The target is a Bpu10I family restriction endonuclease from Cyanophyceae.

Target sequence: MTSFLTFNTCALTHIFDIPVIVIECKTYLDKTMLEGSSRAAEELKARNPNSLYIVLMEWIKLSSDVNLRKYKVDQIYVIRQQKNTDREFRYEETYMKNPINPKVVRHLFHKVRKHLTMDWTGAIEDGIQRGWLIEE

Starting minibinder sequence: SDERVRDALLERFERETDPEVQLELGSSLLRRFGREVAEIVFSRFRRSGGEVSSSAIIRVAAMGDEDLFFFGIARYFGLDPESIVEAFRS

Predicted complex (target, then binder):
């Protein structure tokens, strides 16, 4: 089992509000690792509320009874094609890896770009006009 | 020529050992030369570690280059980006 933990800061715009994006890459994700990722995401958001914390995994290794809503990561991607969607979470890797799923990579690309290009200025001004300050 | 500039920058990039400078040099190479340098740049980033690779992938997303983003993801996971990019385009 191999796990890569990465933290990145986008340097495209700075000086004022620079969105922080973290993409944590893993071979697989079990519940203990997800709990660790969720804690890291919570700590990041405490320091930078506009952060984006994403977990990428090659294989799914979570039991079907895991409640994903209780975790603080912004998205979890399974980046390789899964030929059977009802999976044993203890999936044994055979000799050959499934190909990368291009739909997932495109979704990740657009999610990252949306976060990087979001207009972080004018939120209060816009909120005053609509009558509520925190967007739903 | 542009090829001479590219090769000089690649040579400088390969010698660099500071991850932050590597990221800046590699990002500049990707921005200016794109796919021509992608294999060398992402392979070097992968050797430098997951943090540099993830930073580079995020910077490519910021550039708006979806194909280069696919390349970076594929290289990070040890796949042949050319065969995967071509398959996704067809």
């Amino acid at each position: 089992m191999t796990s890569f933990l990465t933290f990145n800061t986008c340097a495209l715009t700075h000086i004022f509000d620079i969105p922080v994006i973290v993409i944590e890459c893993k071979t697989y994700l079990d519940k203990t690792m997800l709990e660790g990722s969720s804690r890291a995401a919570e700590e990041l958001k405490a320091r930078n509320p506009n952060s984006l914390y994403i977990v990428l995994m090659e294989w799914i290794k979570l039991s079907s009874d895991v409640n994903l809503r209780k975790y603080k990561v912004d998205q979890i991607y399974v980046i390789r094609q899964q030929k059977n969607t009802d999976r044993e979470f203890r999936y044994e890797e055979t000799y050959m890896k499934n190909p990368i799923n291009p739909k997932v990579v495109r979704h990740l690309f657009h999610k990252v770009r949306k976060h990087l290009t979001m207009d972080w200025t004018g939120a209060i001004e816009d909120g005053i006009q609509r009558g509520w300050l925190i967007e739903e | 020529s542009d090829e001479r500039v590219r090769d000089a920058l690649l040579e400088r990039f390969e010698r660099e050992t500071d991850p932050e400078v590597q990221l800046e040099l590699g990002s500049s190479l990707l921005r200016r030369f794109g796919r021509e340098v992608a294999e060398i740049v992402f392979s070097r980033f992968r050797r430098s570690g997951g943090e540099v690779s993830s930073s580079a992938i995020i910077r490519v997303a910021a550039m708006g280059d979806e194909d280069l983003f696919f390349f970076g993801i594929a290289r990070y996971f040890g796949l042949d980006p050319e065969s995967i990019v071509e398959a996704f385009r067809s």

Every structure and binding outcome here is a computed prediction, and nothing has been measured.

## Phe70 to His

The first candidate swaps the binder's Phe70, whose ring rests against Pro102, Val105 and Arg106 on a target helix, for His. The predicted result is no net effect on binding, so the starting design remains the incumbent, the best design so far.

His70 keeps only the contact with target Val105. A smaller, more polar ring seems to be enough here.

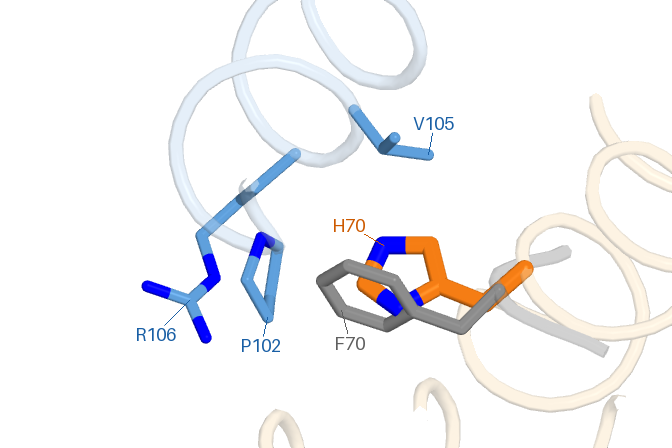
Phe70 to His, with the old side chain in gray, the new one in orange, and target Pro102, Val105 and Arg106 in blue. In every panel, a dashed line is a polar contact in that particular model; the discussion ignores those that don't recur across predictions.

## Glu66 to Leu

The binder's Glu66 forms a salt bridge with target Arg106 and lies against target Phe109. With Leu in its place, predicted binding strength is lower than for the incumbent, and Glu66 stays.

The candidate has no reliable placement on the target, so its contacts cannot be read. Leucine offers hydrophobic surface but cannot pair with arginine's positive charge, which makes the missing salt bridge a likely cause.

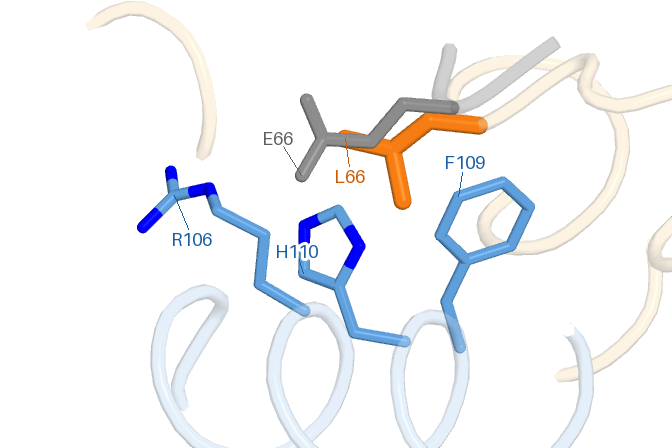
Glu66 to Leu, beside target Arg106, Phe109 and His110.

## Arg59 to Met, Ala62 to Pro and Phe69 to Leu

Three binder swaps arrive together. Arg59 has no consistent target partner, the backbone of Ala62 hydrogen-bonds to target Arg113, and Phe69 nestles against target Val105, Leu108 and Phe109. Predicted affinity declines from the incumbent's, and none of the swaps is kept.

No trustworthy bound arrangement emerges. Proline could distort the end of the binder's fourth helix, and leucine may fill the hydrophobic patch less fully than phenylalanine, but the blame cannot be assigned to any one swap.

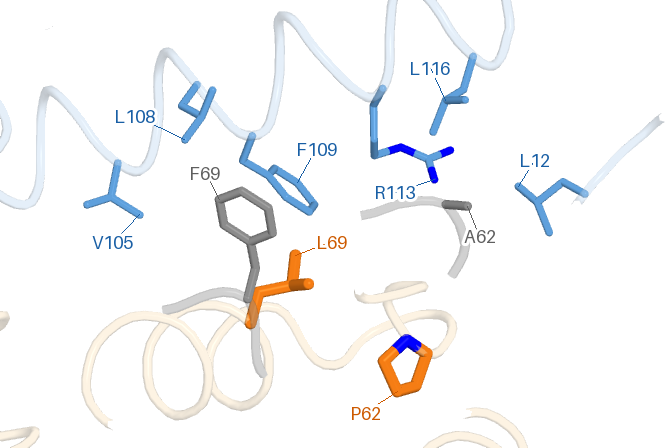
Phe69 to Leu and Ala62 to Pro, laid onto the incumbent's pose near target Val105, Leu108, Phe109 and Arg113.

## Arg59 to Lys

This time the binder's Arg59, which makes no lasting contact with the target, changes alone. Lys makes for an unchanged binder in the prediction, and the incumbent stands.

Lys59 finds no regular partner either. Trading one long, positive side chain for another probably alters little that the target can sense.

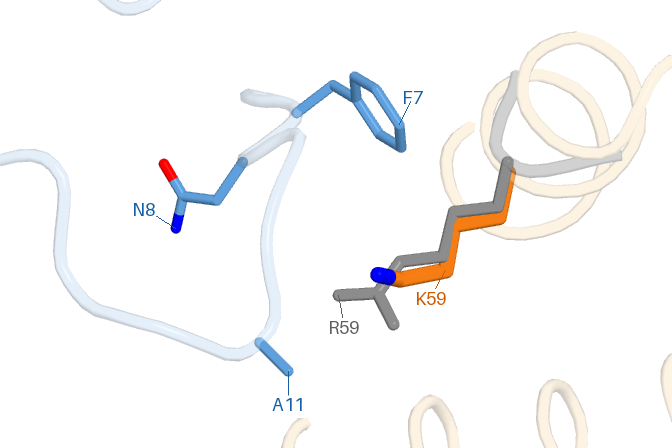
Arg59 to Lys, with target Phe7, Asn8 and Ala11.

## Ala62 to Gly, Phe77 to Tyr and Ile84 to Phe

In the incumbent, Ala62 bonds through its backbone to target Arg113, Phe77 leans on target Glu58 and Ile79, and Ile84 only grazes target Ile100. Together, the three swaps make the candidate a better predicted binder, and it becomes the incumbent.

Gly62 preserves the backbone bond. Tyr77 keeps the old ring's partners and adds target Leu56 and Ile100, while Phe84 reaches from the binder's sixth helix across target Ile100, Pro102 and Val105. Broader coverage of hydrophobic surface is a plausible explanation, though this candidate cannot show which swap matters.

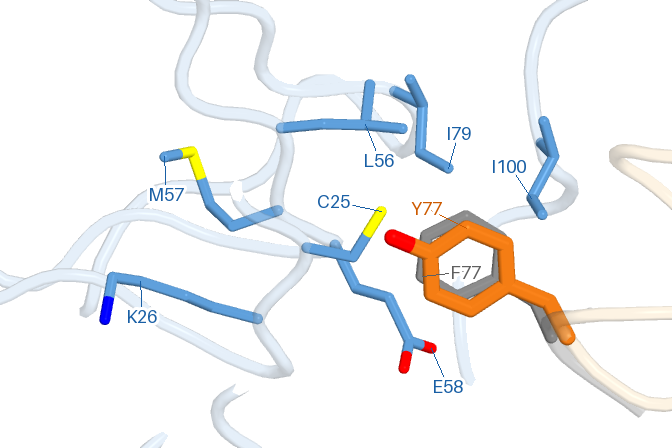
Phe77 to Tyr, among target residues including Leu56, Glu58, Ile79 and Ile100.

## Gly64 to Glu

Gly64 sits in the loop between the binder's fourth and fifth helices, just brushing target Phe109 and Arg113. Changing it to Glu is predicted to impair binding, so the glycine stays.

Glu64 makes no stable target contact, the binder shifts position, and its Phe70 loses touch with target Pro102. Glycine allows backbone shapes that other residues find costly, and this loop may need one to seat the neighboring helices.

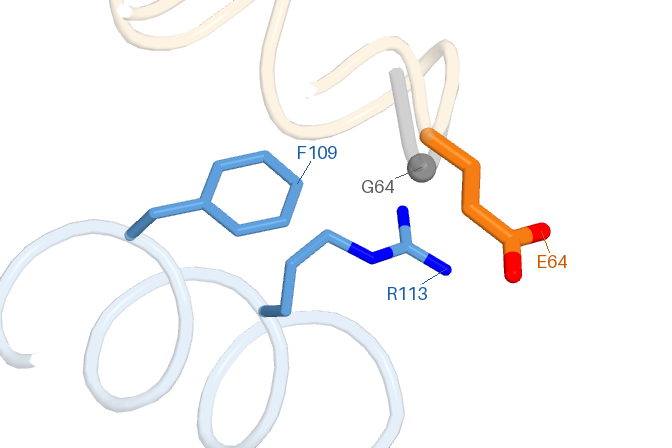
Gly64 to Glu, near target Phe109 and Arg113.

## Leu79 to Asp

The binder's Leu79, in the loop after the fifth helix, rests against target Ile100. Predicted binding strength for the Asp candidate is far higher than for the incumbent, and it takes over.

Asp79 still touches target Ile100, and now also hydrogen-bonds to that residue's backbone and forms a salt bridge with target Arg80. The binder's Tyr77 gives up its own contact with Ile100. With a charge and a backbone group on offer, this part of the target probably suits a small polar residue better than a greasy one.

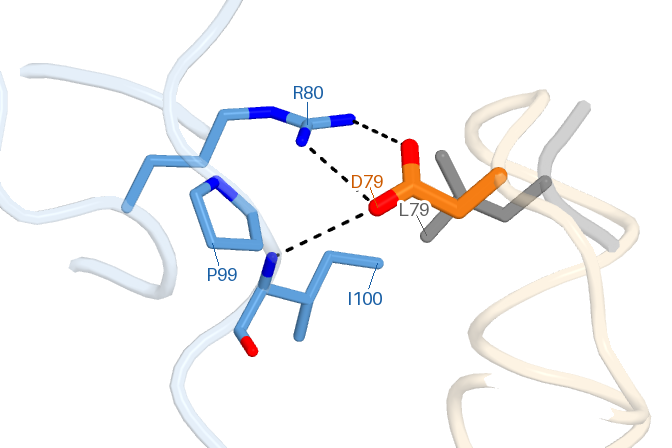
Leu79 to Asp, with target Arg80, Pro99 and Ile100.

## Ser27 to Ala

Ser27 lies in the binder's second helix, away from the interface. With Ala there, computed affinity shows no real departure from the incumbent's, and the swap is not adopted.

Ala27 is likewise out of contact with the target. Alanine generally favors helices, but any such benefit does not show up in this outcome.

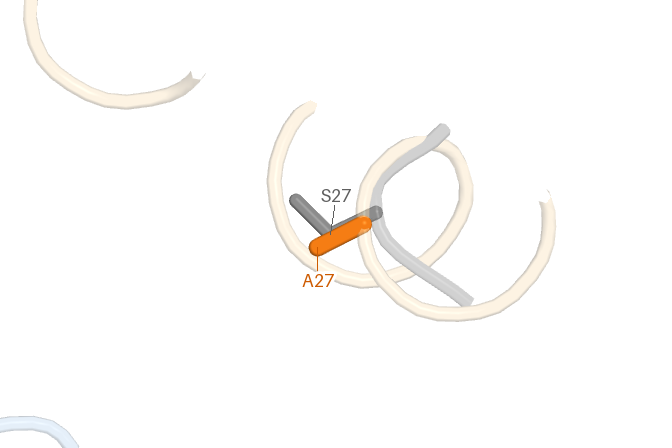
Ser27 to Ala, with no target residue near enough to draw.

## Phe84 to Ile

This swap returns the binder's Phe84, which spans target Ile100, Pro102 and Val105, to its starting identity. Ile makes for an essentially unchanged binder in the prediction, and the incumbent keeps Phe84.

Ile84 reaches only target Ile100. The ring's wider footprint therefore seems dispensable in this background, a reminder that extra contacts need not improve a design.

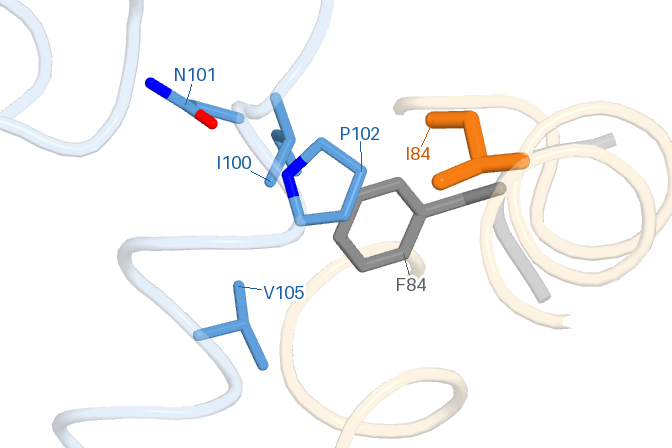
Phe84 to Ile, beside target Ile100, Asn101, Pro102 and Val105.

## Gly64 to Asp, Phe84 to Ile and Ala87 to Phe

On the binder, Gly64 skims target Phe109 and Arg113, Phe84 covers target Ile100, Pro102 and Val105, and Ala87 has no regular target partner. Relative to the incumbent, the combined swaps give a far poorer predicted binder, and all are dropped.

The candidate cannot be placed on the target with confidence. Ile84 is tolerated alone, so suspicion falls on the other swaps or on the combination. Asp64 may disturb the loop as Glu seems to, and Phe87 may crowd its surroundings, but neither is tested separately.

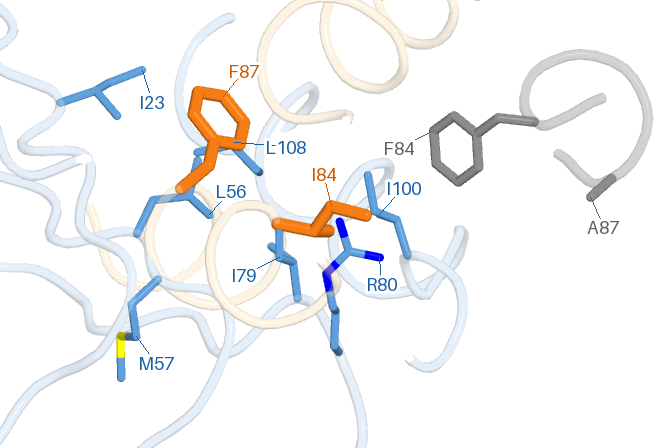
Phe84 to Ile and Ala87 to Phe, laid onto the incumbent's pose, with target residues including Ile79, Arg80 and Ile100.

## Phe88 to Ala

Near the binder's C-terminus, Phe88 lies against target Arg106. Trimming it to Ala is predicted to enhance binding, and this candidate becomes the incumbent.

The backbone of Ala88 now hydrogen-bonds to target Arg106, and the binder's Phe84 gains a contact with target Asn101. Removing the bulky ring may let the end of the sixth helix settle where the arginine can reach its backbone.

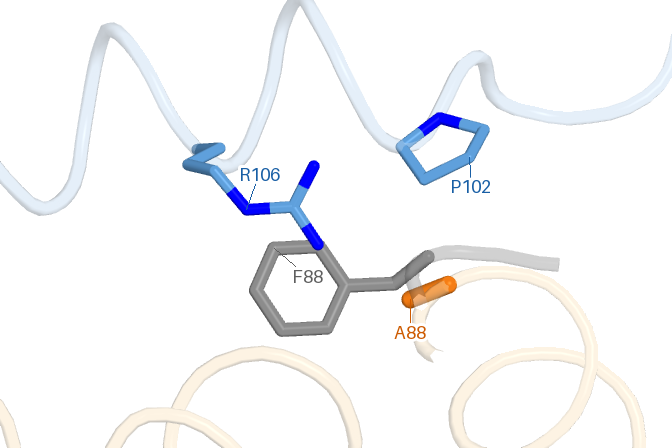
Phe88 to Ala, with target Pro102 and Arg106.

## Asp79 to Ser

The incumbent's Asp79 pairs with the charge of target Arg80 and touches target Ile100. With Ser there, predicted binding strength is about level with the incumbent's, so Asp79 stays.

Ser79 has only glancing contact with those residues. Elsewhere, binder Glu51 meets target Thr2, and the backbone of binder Tyr77 hydrogen-bonds to target Arg80. These contacts may compensate for the lost salt bridge. It is also possible that the earlier gain at this position owes more to replacing leucine with something small and polar than to adding a charge.

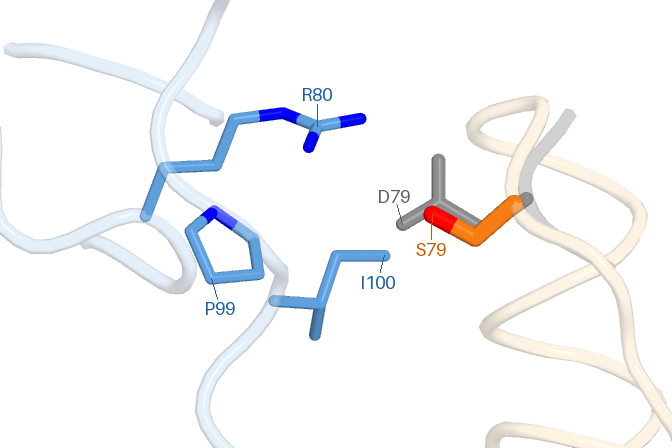
Asp79 to Ser, near target Arg80, Pro99 and Ile100.

## Asp65 to Leu

The binder's Asp65, next to Gly64 in the loop, makes only faint contact with target Phe109. Modelled affinity for the Leu candidate hardly departs from the incumbent's, and the swap is left out.

Leu65 is just as marginal against Phe109. A hydrophobic side chain presumably gains little unless the backbone points it into the target.

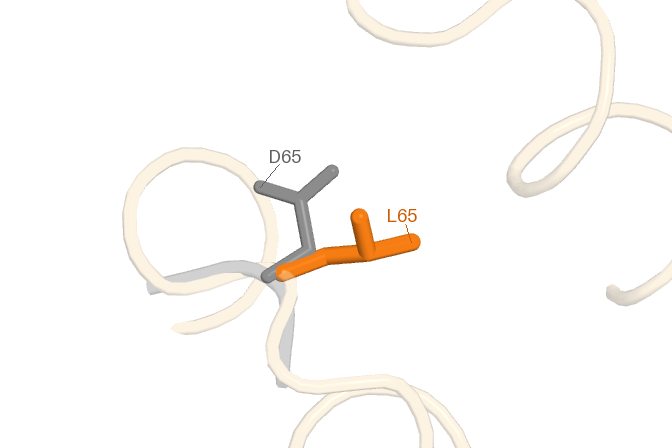
Asp65 to Leu, with no target residue within drawing range.

## Phe70 to Arg

The binder's Phe70 still sits against target Pro102, Val105 and Arg106. Swapping it for Arg makes for a far worse predicted binder, and the incumbent holds.

Arg70 finds no lasting contact, and the binder moves on the target. Its Tyr77 loses a hydrogen bond to the backbone of target Lys26, its Phe84 leaves target Asn101, and its Ala88 loses the bond to target Arg106. Since His is tolerated here in the starting design, the likely trouble is a long, positive side chain facing a hydrophobic patch beside the target's own arginine.

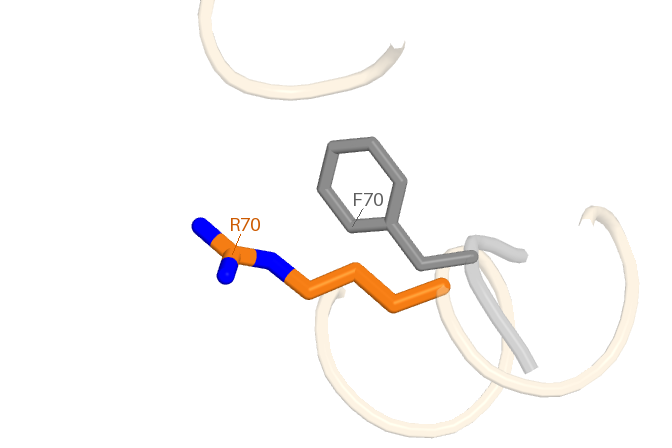
Phe70 to Arg, with the old binder laid onto the new pose and no target residue near enough to draw.

## Tyr77 to Glu

In the incumbent, Tyr77 hydrogen-bonds to the backbones of target Lys26 and Leu56 and fits against target Leu56, Glu58 and Ile79. Glu makes the candidate a far poorer binder in the prediction, so Tyr77 remains.

There is no dependable bound structure to inspect. Glutamate removes the ring from hydrophobic neighbors and would bring a negative charge close to target Glu58, and both effects could contribute.

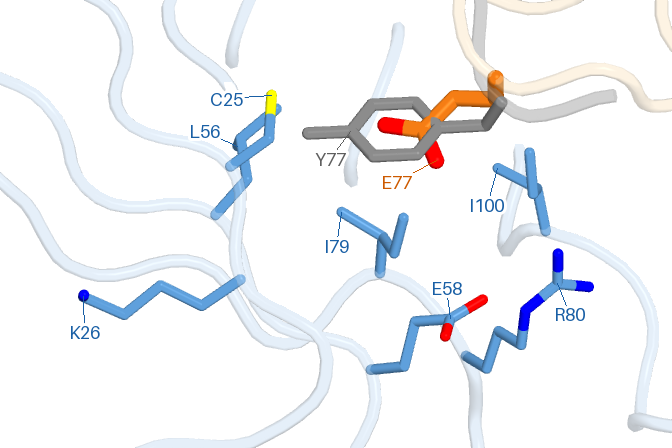
Tyr77 to Glu, among target residues including Lys26, Leu56, Glu58 and Ile79.

## Tyr77 to Phe

This swap keeps the ring of binder Tyr77 and removes its hydroxyl, the group that bonds to the backbones of target Lys26 and Leu56. What follows for predicted binding is no net effect, and the incumbent keeps Tyr.

Phe77 contacts target Cys25, Leu56, Glu58, Ile79 and Ile100, and its backbone hydrogen-bonds to target Arg80. Set beside the Glu result, this suggests that the aromatic ring is what counts and the hydroxyl is optional.

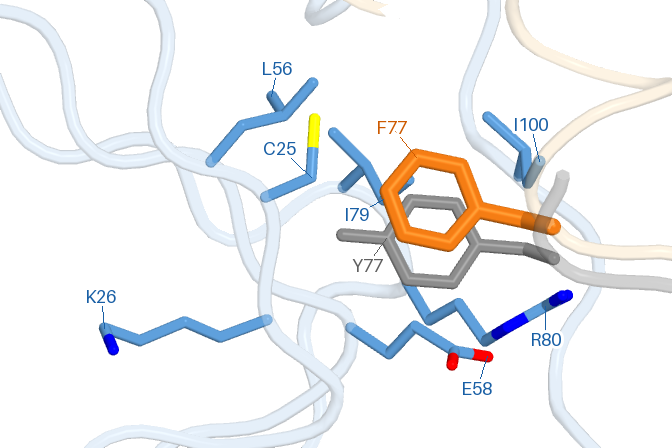
Tyr77 to Phe, among target residues including Cys25, Lys26, Leu56, Arg80 and Ile100.

## Ser55 to Ala

Ser55, in the binder's fourth helix, lightly brushes target Thr9. Predicted binding strength with Ala seems level with the incumbent's, and the swap is not carried forward.

Ala55 rests against target Phe7. The new contact is probably too small to make a difference.

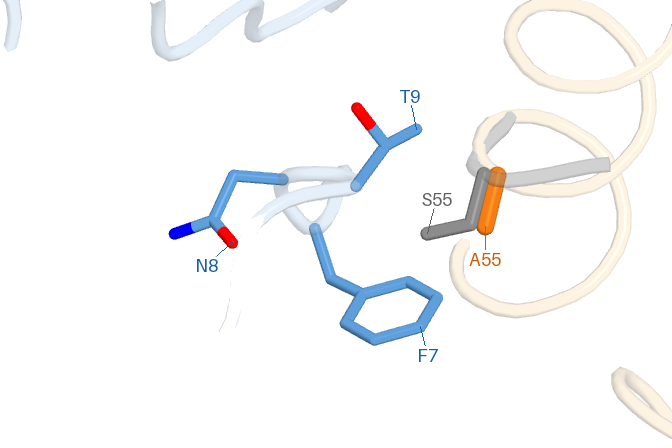
Ser55 to Ala, with target Phe7, Asn8 and Thr9.

## What this target wants from a binder

The best design overall carries Ala62 to Gly, Phe77 to Tyr, Leu79 to Asp, Ile84 to Phe and Phe88 to Ala. It is predicted to bind far better than the start, and its interface is modelled with confidence.

Final sequence: SDERVRDALLERFERETDPEVQLELGSSLLRRFGREVAEIVFSRFRRSGGEVSSSAIIRVAGMGDEDLFFFGIARYYGDDPESFVEAARS

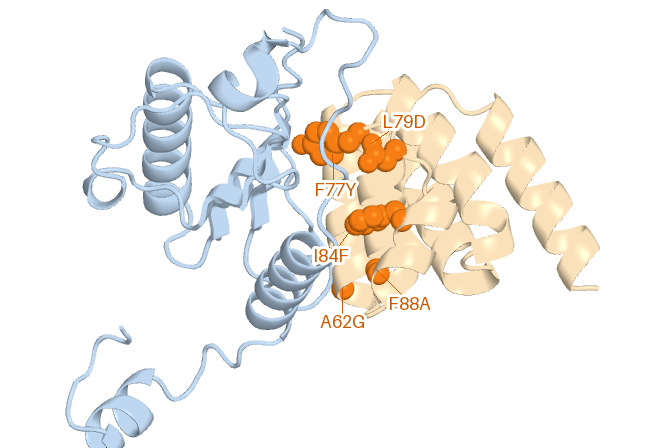
The whole final complex, with the target in pale blue, the binder in pale orange, and side chains that differ from the start as orange spheres.

The predictions favor a hydrophobic binder face against the target helix that bears Pro102, Val105, Leu108, Phe109 and Val112. The binder's Ala61, Phe69, Phe70, Ile73 and Phe84 supply it, with His tolerated at 70 and Ile at 84. A second anchor is an aromatic ring at binder position 77, either Tyr or Phe, against target Leu56, Glu58 and Ile79. Binder Ser54, Ile58 and Tyr76 extend the interface over target Asn8, Ile21, Ile23 and Cys25, though no swap tests them.

Around that core, the predictions favor polar contacts and modest size. That means Glu at binder position 66 to pair with target Arg106, Asp or Ser at 79 near target Arg80, and Ala at 88, whose backbone also meets Arg106. The backbones of binder Ala61 and Gly62 engage target Arg113, and the loop that follows fares best with its Gly64 intact.

The swaps to avoid, by these predictions, put Arg at binder position 70, Glu at 77 or an acidic residue at 64. Leucine at 66 or 79 and a bulky Phe at 88 are also disfavored, and at each of those positions the preferred residue offers a target arginine a polar partner.